The target is a PAS domain-containing protein from Ferrovibrio, possibly a single domain of it, and the binder is a nanobody.

Target sequence: MAGQIEATVEIVQRPRLRRLLEYWQARRGDRAMPGRQDIDPLDLSWLLGNISLVDVVHGPDGPRYRFRLVGTRAVQRFGYDPTGRWLDDLPEPAYRQHVAKAYAEVLQRRLPLVERLDMLIDNRTHDYEILRLPLSSDGASIDMILLAADFFNPEI

Starting nanobody: QVQLVESGGGLVQAGGSLRLSCAASGYTDSINIMGWFRQAPGKEREGVAAMLLDFGWTLYADSVKGRFTISRDKGKNTVYLQMDSLKPEDTATYYCAASRNLGGFEDYDHWGQGTQVTVSS

Modelled complex:
Amino acid sequence: MAGQIEATVEIVQRPRLRRLLEYWQARRGDRAMPGRQDIDPLDLSWLLGNISLVDVVHGPDGPRYRFRLVGTRAVQRFGYDPTGRWLDDLPEPAYRQHVAKAYAEVLQRRLPLVERLDMLIDNRTHDYEILRLPLSSDGASIDMILLAADFFNPEI
Amino acid sequence: QVQLVESGGGLVQAGGSLRLSCAASGYTDSINIMGWFRQAPGKEREGVAAMLLDFGWTLYADSVKGRFTISRDKGKNTVYLQMDSLKPEDTATYYCAASRNLGGFEDYDHWGQGTQVTVSS
Repeated sequence: MAGQIEATVEIVQRPRLRRLLEYWQARRGDRAMPGRQDIDPLDLSWLLGNISLVDVVHGPDGPRYRFRLVGTRAVQRFGYDPTGRWLDDLPEPAYRQHVAKAYAEVLQRRLPLVERLDMLIDNRTHDYEILRLPLSSDGASIDMILLAADFFNPEI
Repeated sequence: QVQLVESGGGLVQAGGSLRLSCAASGYTDSINIMGWFRQAPGKEREGVAAMLLDFGWTLYADSVKGRFTISRDKGKNTVYLQMDSLKPEDTATYYCAASRNLGGFEDYDHWGQGTQVTVSS
């Protein structure tokens, strides 16, 4: 597991994620990043079930992350629906730590990041790419992460 | 258990307007998306409009874009479908639907009983 790297059209391997990255880039225009109001789900109808939205809530003890919305295909592939839950409340400590670090890197670098991951489900390795895109309603504070995962191997 | 109750259907002349409403009640904590579907006799059910309730994302079928508007009362689980410039082709039973997760129109978990909209020429 190599961690996250800056997402570019050349580095993102999955065609649907490359298309999502290009969309994010187009919607931001000359700003650092788009806000949630710049994203039209009609434009993303080809990917909606694979999209998740994570709220970033800034407080005195740092950012907290809440799963606002999880796509139906993401639920089916990962076998768990964290919608409405805070990251801190999920049961698996190693997973919480990995995801918290991944989201913190998005906040620090303020640009799209991509990561390739493996996970074991029912004795089969699932090999996937995940793209994490920062959103900011005010242009200063990141208040949401738009993310999508796409798999290299077929669904079983 | 979630109950969806539609209202506002009826008979209207072509070019006229109607406003449908859908109130959700019961165990609504996990409803994040509400939308409208329609089915005309002899045709398959189709999505019309949908809204991610607390986020403000809206989705419209191409056939109603610019004529129909989905909206909600802030803080309530009631959505509205404002239907303007109605055509005879809009005649159908209109269904309210709700879902927890984002996906295609086939993934909705809860459905109302439907309300009839008839547009006469």

The site spans helices, strands and loops. It offers nonpolar side chains, including Pro41, Leu42, Leu48 and Leu69, among polar ones such as Arg68, Thr72 and Asp81. The nanobody meets it mainly through CDR2 and CDR3. Numbering runs sequentially along each chain, without an antibody scheme.

Every structure and change in binding described here is a prediction, and none is measured. Each mutant carries substitutions in the binder and is compared with the reference, the best design up to that point.

The first mutant combines p.Asp54Glu and p.Trp57Gly in CDR2 with p.Arg100Lys in CDR3. Asp54 makes a backbone hydrogen bond with target Arg68. Trp57 lies against target Ile39, Pro41 and Leu53 and hydrogen-bonds to the backbone of Arg36 and Ile39. Arg100 forms a salt bridge with target Asp81 and bonds to the Thr83 backbone.

The predicted binding call is a gain, making this the reference. Glu54 now forms a salt bridge with Arg68, and Lys100 keeps the one with Asp81. Gly57 gives up the ring's contacts, while binder Leu52 picks up target Pro41 and Leu42. The new charge pair may help, but no substitution can be credited alone.

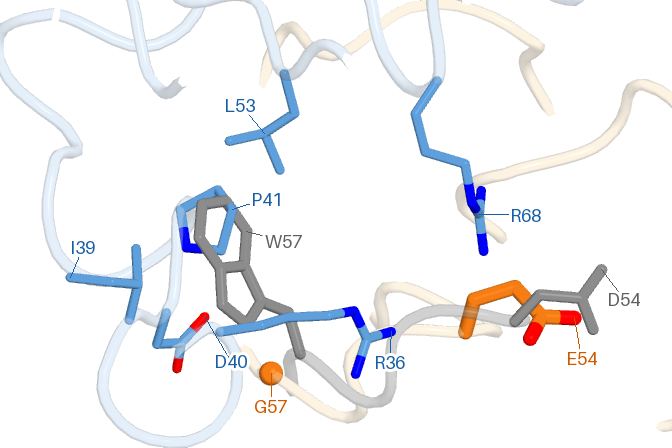
Substitutions p.Trp57Gly and p.Asp54Glu near target Ile39, Pro41 and Arg68, with old side chains gray, new ones orange and target residues blue. These views use one predicted model apiece and draw its polar contacts as dashes; the text goes by what most predictions agree on, which may be fewer bonds.

Next come p.Leu59Phe, p.Asn101Ile and p.Gly104Asn. Leu59 rests on target Leu42, and Gly104 grazes target Leu48. Asn101 hydrogen-bonds to target Asp81, Thr83 and the Val70 backbone.

Compared with the reference, these produce far looser predicted binding, with no reliable placement on the target. Isoleucine lacks asparagine's hydrogen-bonding amide, a plausible cost, though the other substitutions may share the blame.

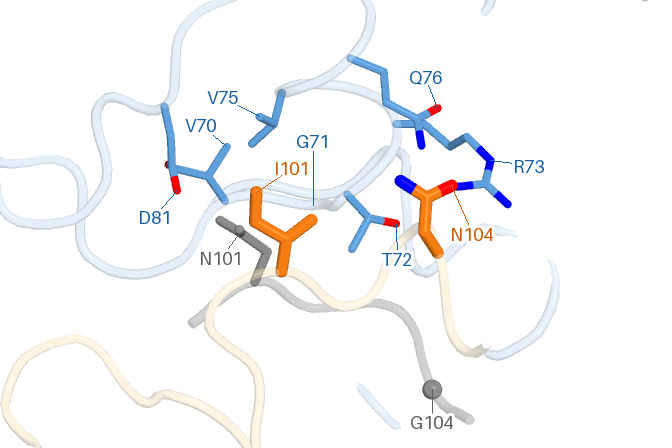
Substitutions p.Asn101Ile and p.Gly104Asn, laid onto the earlier design's pose, near target Val70, Thr72 and Asp81.

The third mutant carries p.Met51Phe, p.Thr58Leu and p.Gly103His. All replace residues in marginal contact with the target: Met51 near Leu42, Thr58 near Asp40 and Leu42, and Gly103 near Leu48 and Thr72.

The predicted outcome for engagement is a large loss, and the complex is uncertain. Such faint contacts do not explain it, although losing a flexible glycine could distort CDR3.

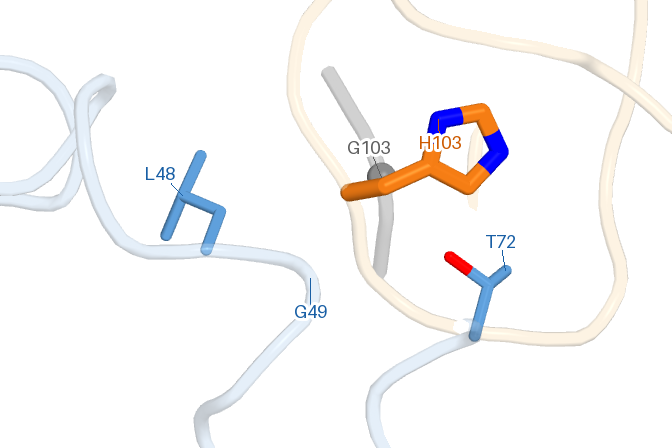
Substitution p.Gly103His near target Leu48, Gly49 and Thr72.

Now consider p.Gly57Trp alone, which restores the starting residue. Gly57 only brushes target Asp40 and Leu42.

Swap it in and the nanobody is predicted to be a much weaker binder, without a dependable pose. The starting design accommodates this same ring, so the difficulty probably lies in its combination with Glu54 or Lys100.

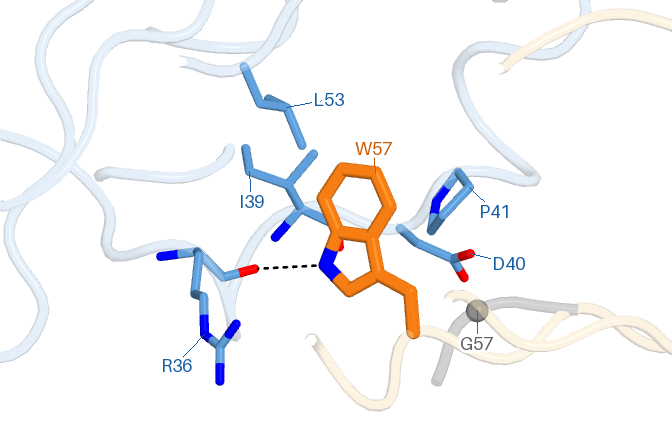
Substitution p.Gly57Trp near target Ile39, Pro41 and Leu53.

In p.Leu52Tyr, the outgoing leucine nestles against target Pro41, Leu42 and Leu69.

The computed binding call is a large loss, and no convincing complex emerges. A longer, rigid ring with a polar tip may fit poorly among these nonpolar neighbors.

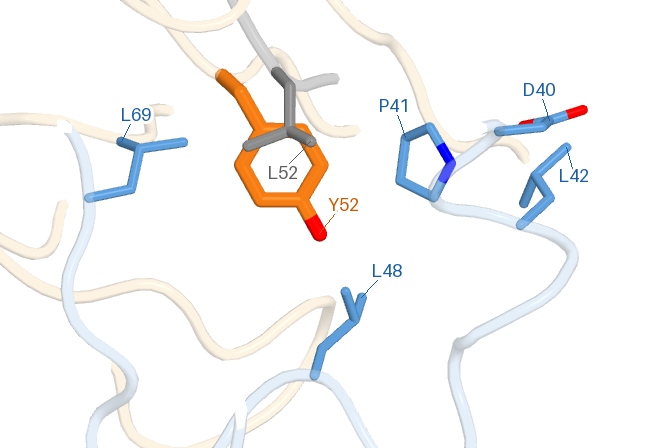
Substitution p.Leu52Tyr near target Pro41, Leu42 and Leu69.

The substitution p.Glu54Val replaces the salt-bridge partner of target Arg68.

Relative to the reference, it produces much looser predicted binding, and the nanobody's position becomes uncertain. Valine offers neither charge nor side-chain hydrogen bonding, which suggests that an acid is better suited beside this arginine.

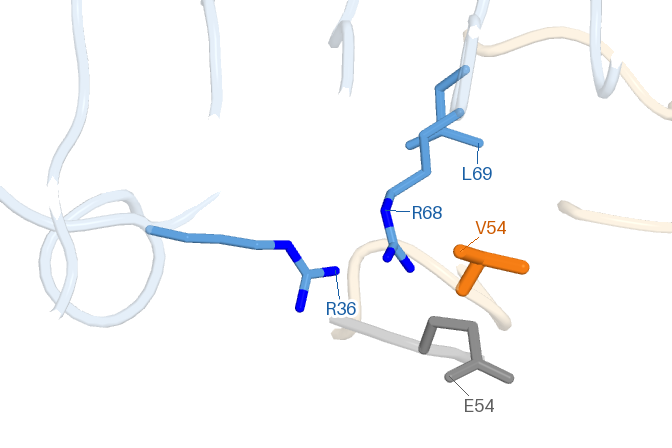
Substitution p.Glu54Val near target Arg36, Arg68 and Leu69.

CDR3 next receives p.Asn101Thr, p.Leu102Phe and p.Glu106Tyr. Asn101 holds its hydrogen bonds to target Val70, Asp81 and Thr83. Leu102 contacts target Leu48, Ile51 and Leu69 and pairs its backbone with Val70 and Thr72. Glu106 has no lasting partner.

The expected outcome is a large loss, with no trustworthy pose. Threonine may be too short to reproduce the asparagine's bonds, but its effect is not isolated.

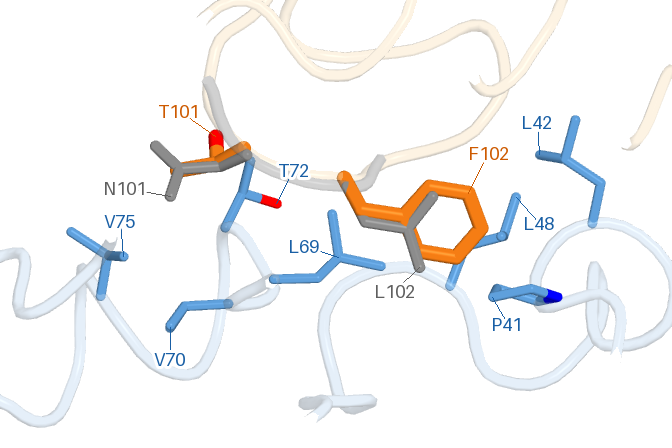
Substitutions p.Leu102Phe and p.Asn101Thr near target Leu48, Leu69, Val70 and Thr72.

Another mutant joins p.Glu54Asp, p.Gly57Trp and p.Leu102Trp. Beforehand, Glu54 pairs with target Arg68, Gly57 makes little contact, and Leu102 sits against target Leu48, Ile51 and Leu69.

Swap these in and the nanobody ends up a stronger predicted binder, and the new reference. Asp54 returns to a backbone hydrogen bond with Arg68. Trp57 covers target Ile39, Pro41, Leu48 and Leu53 and bonds to the Ile39 backbone. Trp102 retains Leu48, Leu69 and backbone pairing with Thr72.

The broad rings plausibly bury this nonpolar surface well. Note that restoring Trp57 alone gives the opposite result, so its value appears to depend on position 54, position 102 or both.

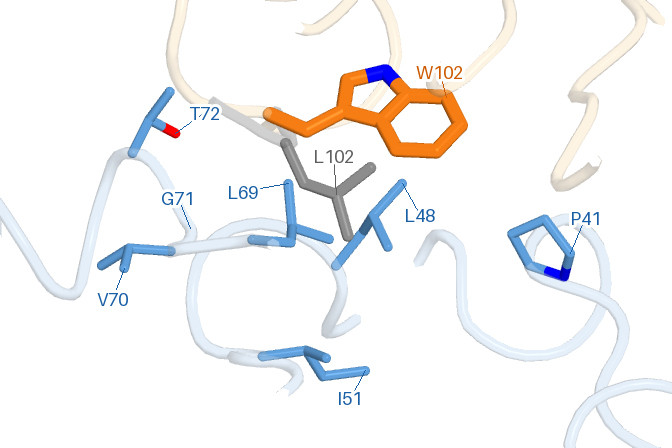
Substitution p.Leu102Trp near target Leu48, Ile51, Leu69 and Thr72.

We turn to p.Trp57Leu, p.Trp102Tyr and p.Gly104Leu. Both tryptophans touch target Leu48, with Trp57 also reaching Pro41 and Trp102 reaching Leu69. Gly104 skims Leu48.

The predicted binding call is a large loss, and the placement is unreliable. Smaller replacements for the rings may leave the patch poorly covered, though added bulk at 104 could also matter.

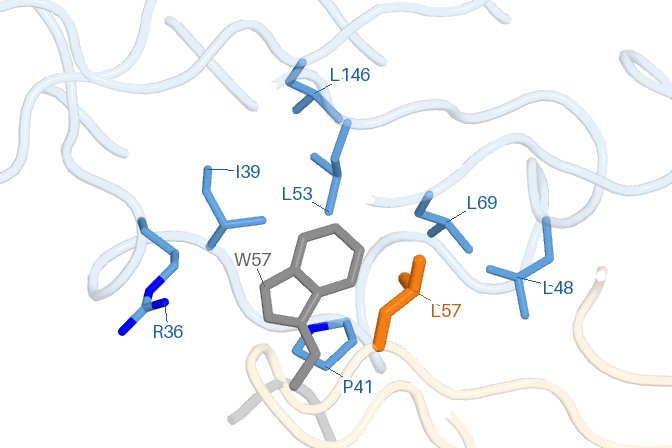
Substitution p.Trp57Leu near target Ile39, Pro41, Leu48 and Leu53.

The next set is p.Ile33Ala in CDR1, p.Leu59Phe and p.Trp102Gln. Ile33 lightly touches target Leu69, Leu59 leans on target Leu42, and Trp102 lies against target Leu48 and Leu69.

Against the reference, these produce far looser computed binding and no settled pose. Polar glutamine seems a poor partner for leucines, but it is only one suspect.

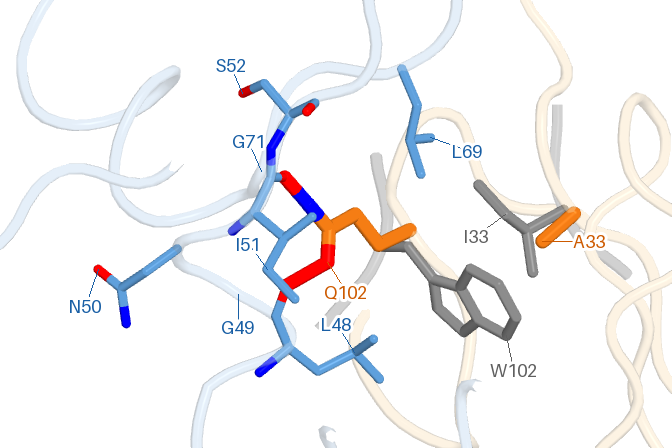
Substitutions p.Trp102Gln and p.Ile33Ala near target Leu48, Ile51 and Leu69.

With p.Thr58Tyr, we change a residue at the fringe of target Asp40 and Pro41.

The predicted outcome for engagement is an improvement, and this mutant becomes the reference. Tyr58 itself stays peripheral. Elsewhere, target Arg68 gains a hydrogen bond from binder Asn32, contact with binder Leu52 and a backbone hydrogen bond with binder Leu53. The benefit is therefore probably indirect, perhaps through the way CDR2 sits.

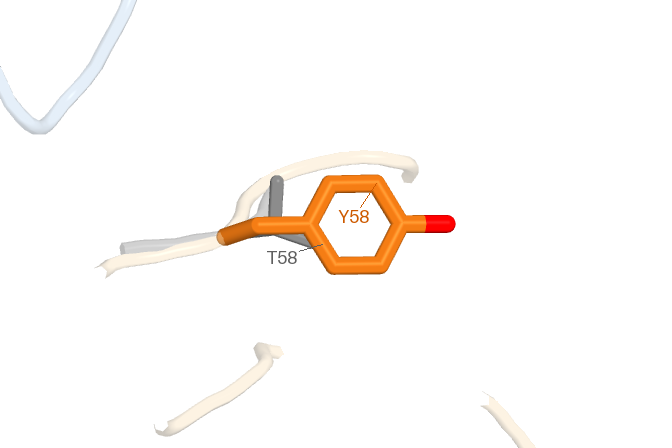
Substitution p.Thr58Tyr, with no target residue close enough to be drawn.

Take p.Leu52Ala, where the leucine now contacts target Arg68 and Leu69.

Swap in alanine and the nanobody is a weaker predicted binder. Ala52 reaches only Leu69, and binder Asn32 and Leu53 lose their hydrogen bonds to Arg68. New CDR3 bonds to target Val70 and Thr72 evidently do not compensate. Together with the tyrosine result, this suggests that position 52 suits a medium-sized nonpolar side chain.

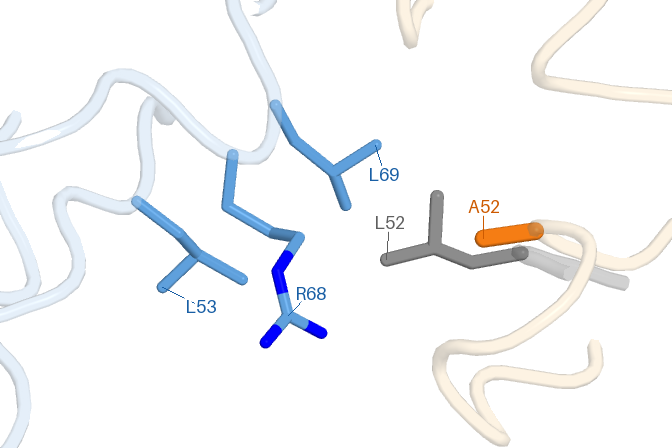
Substitution p.Leu52Ala near target Leu53, Arg68 and Leu69.

Now p.Leu53Trp, p.Asp54Arg and p.Leu59Tyr enter together. Binder Leu53 makes a backbone hydrogen bond with target Arg68, which Asp54 only just contacts here. Leu59 rests against target Pro41 and Leu42.

The computed binding call is a large loss, without a credible pose. Arg54 could repel Arg68, and either new ring could crowd the interface.

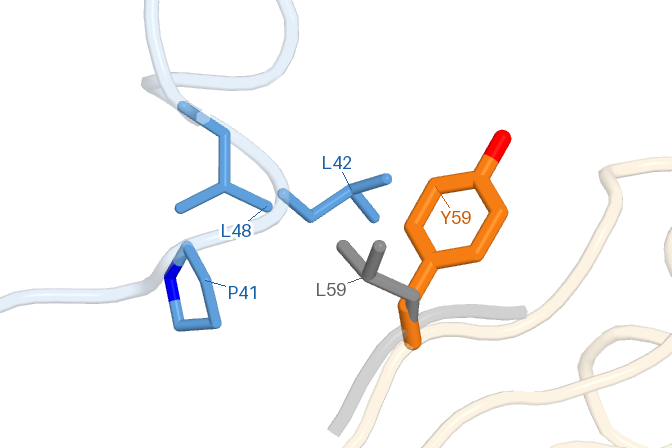
Substitution p.Leu59Tyr, laid onto the earlier design's pose, near target Pro41, Leu42 and Leu48.

Consider p.Trp102Tyr by itself. The tryptophan contacts target Leu48 and Leu69 and pairs its backbone with Thr72.

Compared with the reference, tyrosine produces far looser predicted binding. It keeps those same contacts, yet binder Asn32, Leu52 and Leu53 each lose an interaction with target Arg68. The local contacts do not explain the size of the loss; the smaller, more polar ring may seat the nanobody differently.

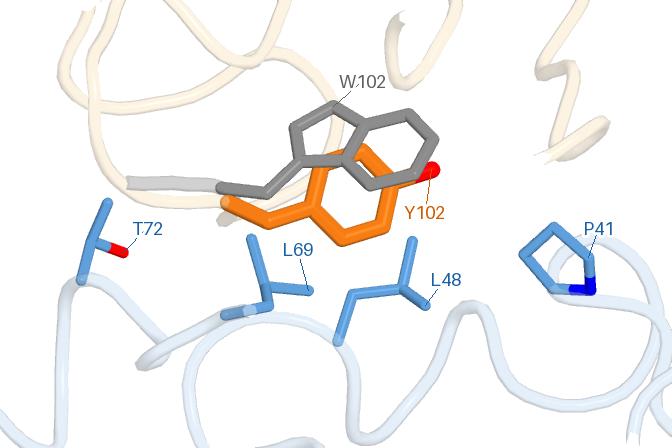
Substitution p.Trp102Tyr near target Leu48, Leu69 and Thr72.

In p.Leu53Ile, the original residue engages target Arg68 through a backbone hydrogen bond.

The predicted outcome is essentially no change, so the reference stands. Ile53 keeps the bond, as we might expect when an interaction uses the main chain and the side chains are similar.

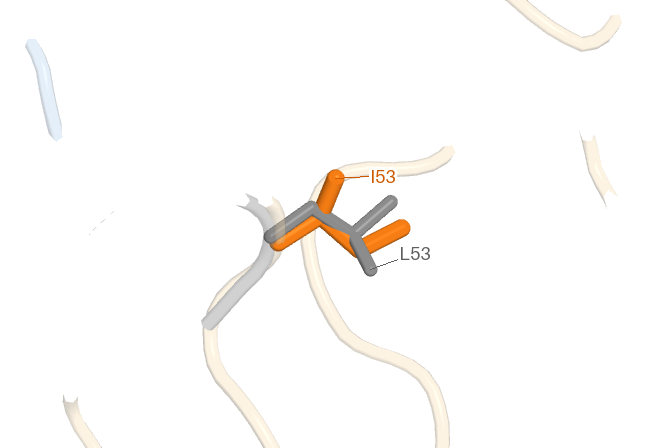
Substitution p.Leu53Ile, with no target residue close enough to be drawn.

The best design overall differs from the start by p.Thr58Tyr, p.Arg100Lys and p.Leu102Trp. Its interface is modelled with confidence, and its predicted binding is far better than the starting nanobody's.

Final sequence: QVQLVESGGGLVQAGGSLRLSCAASGYTDSINIMGWFRQAPGKEREGVAAMLLDFGWYLYADSVKGRFTISRDKGKNTVYLQMDSLKPEDTATYYCAASKNWGGFEDYDHWGQGTQVTVSS

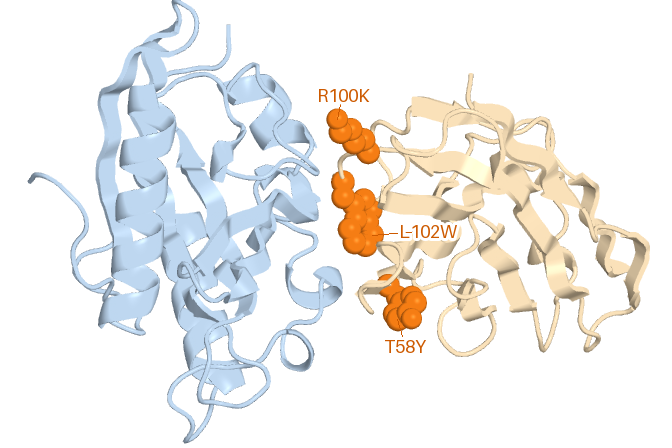
The final complex, with the target pale blue, the binder pale orange and side chains that differ from the start as orange spheres.

What does this target want? The predictions favor broad nonpolar coverage. Binder Trp102 lies over target Leu48 and Leu69, Trp57 over Ile39, Pro41, Leu48 and Leu53, and Leu59 over Pro41 and Leu42. Binder Phe55, never varied, meets target Arg36, Leu53 and Met144. Trp57 is favored in the company of Asp54 and Trp102.

They also favor polar anchors. Binder Lys100 supplies a positive charge for target Asp81, and Asn101 an amide among target Val70, Asp81 and Thr83. Around target Arg68, the preferred arrangement has Asn32, leucine at 52, leucine or isoleucine at 53 and an acid at 54, apparently helped from a distance by Tyr58.

The predictions most clearly disfavor alanine or tyrosine at 52, valine at 54, tyrosine at 102, and Trp57 added alone alongside Glu54 and Lys100. Aromatics at 59 and replacements for Asn101, Gly103 or Gly104 also call for caution, although they appear only in combined mutants.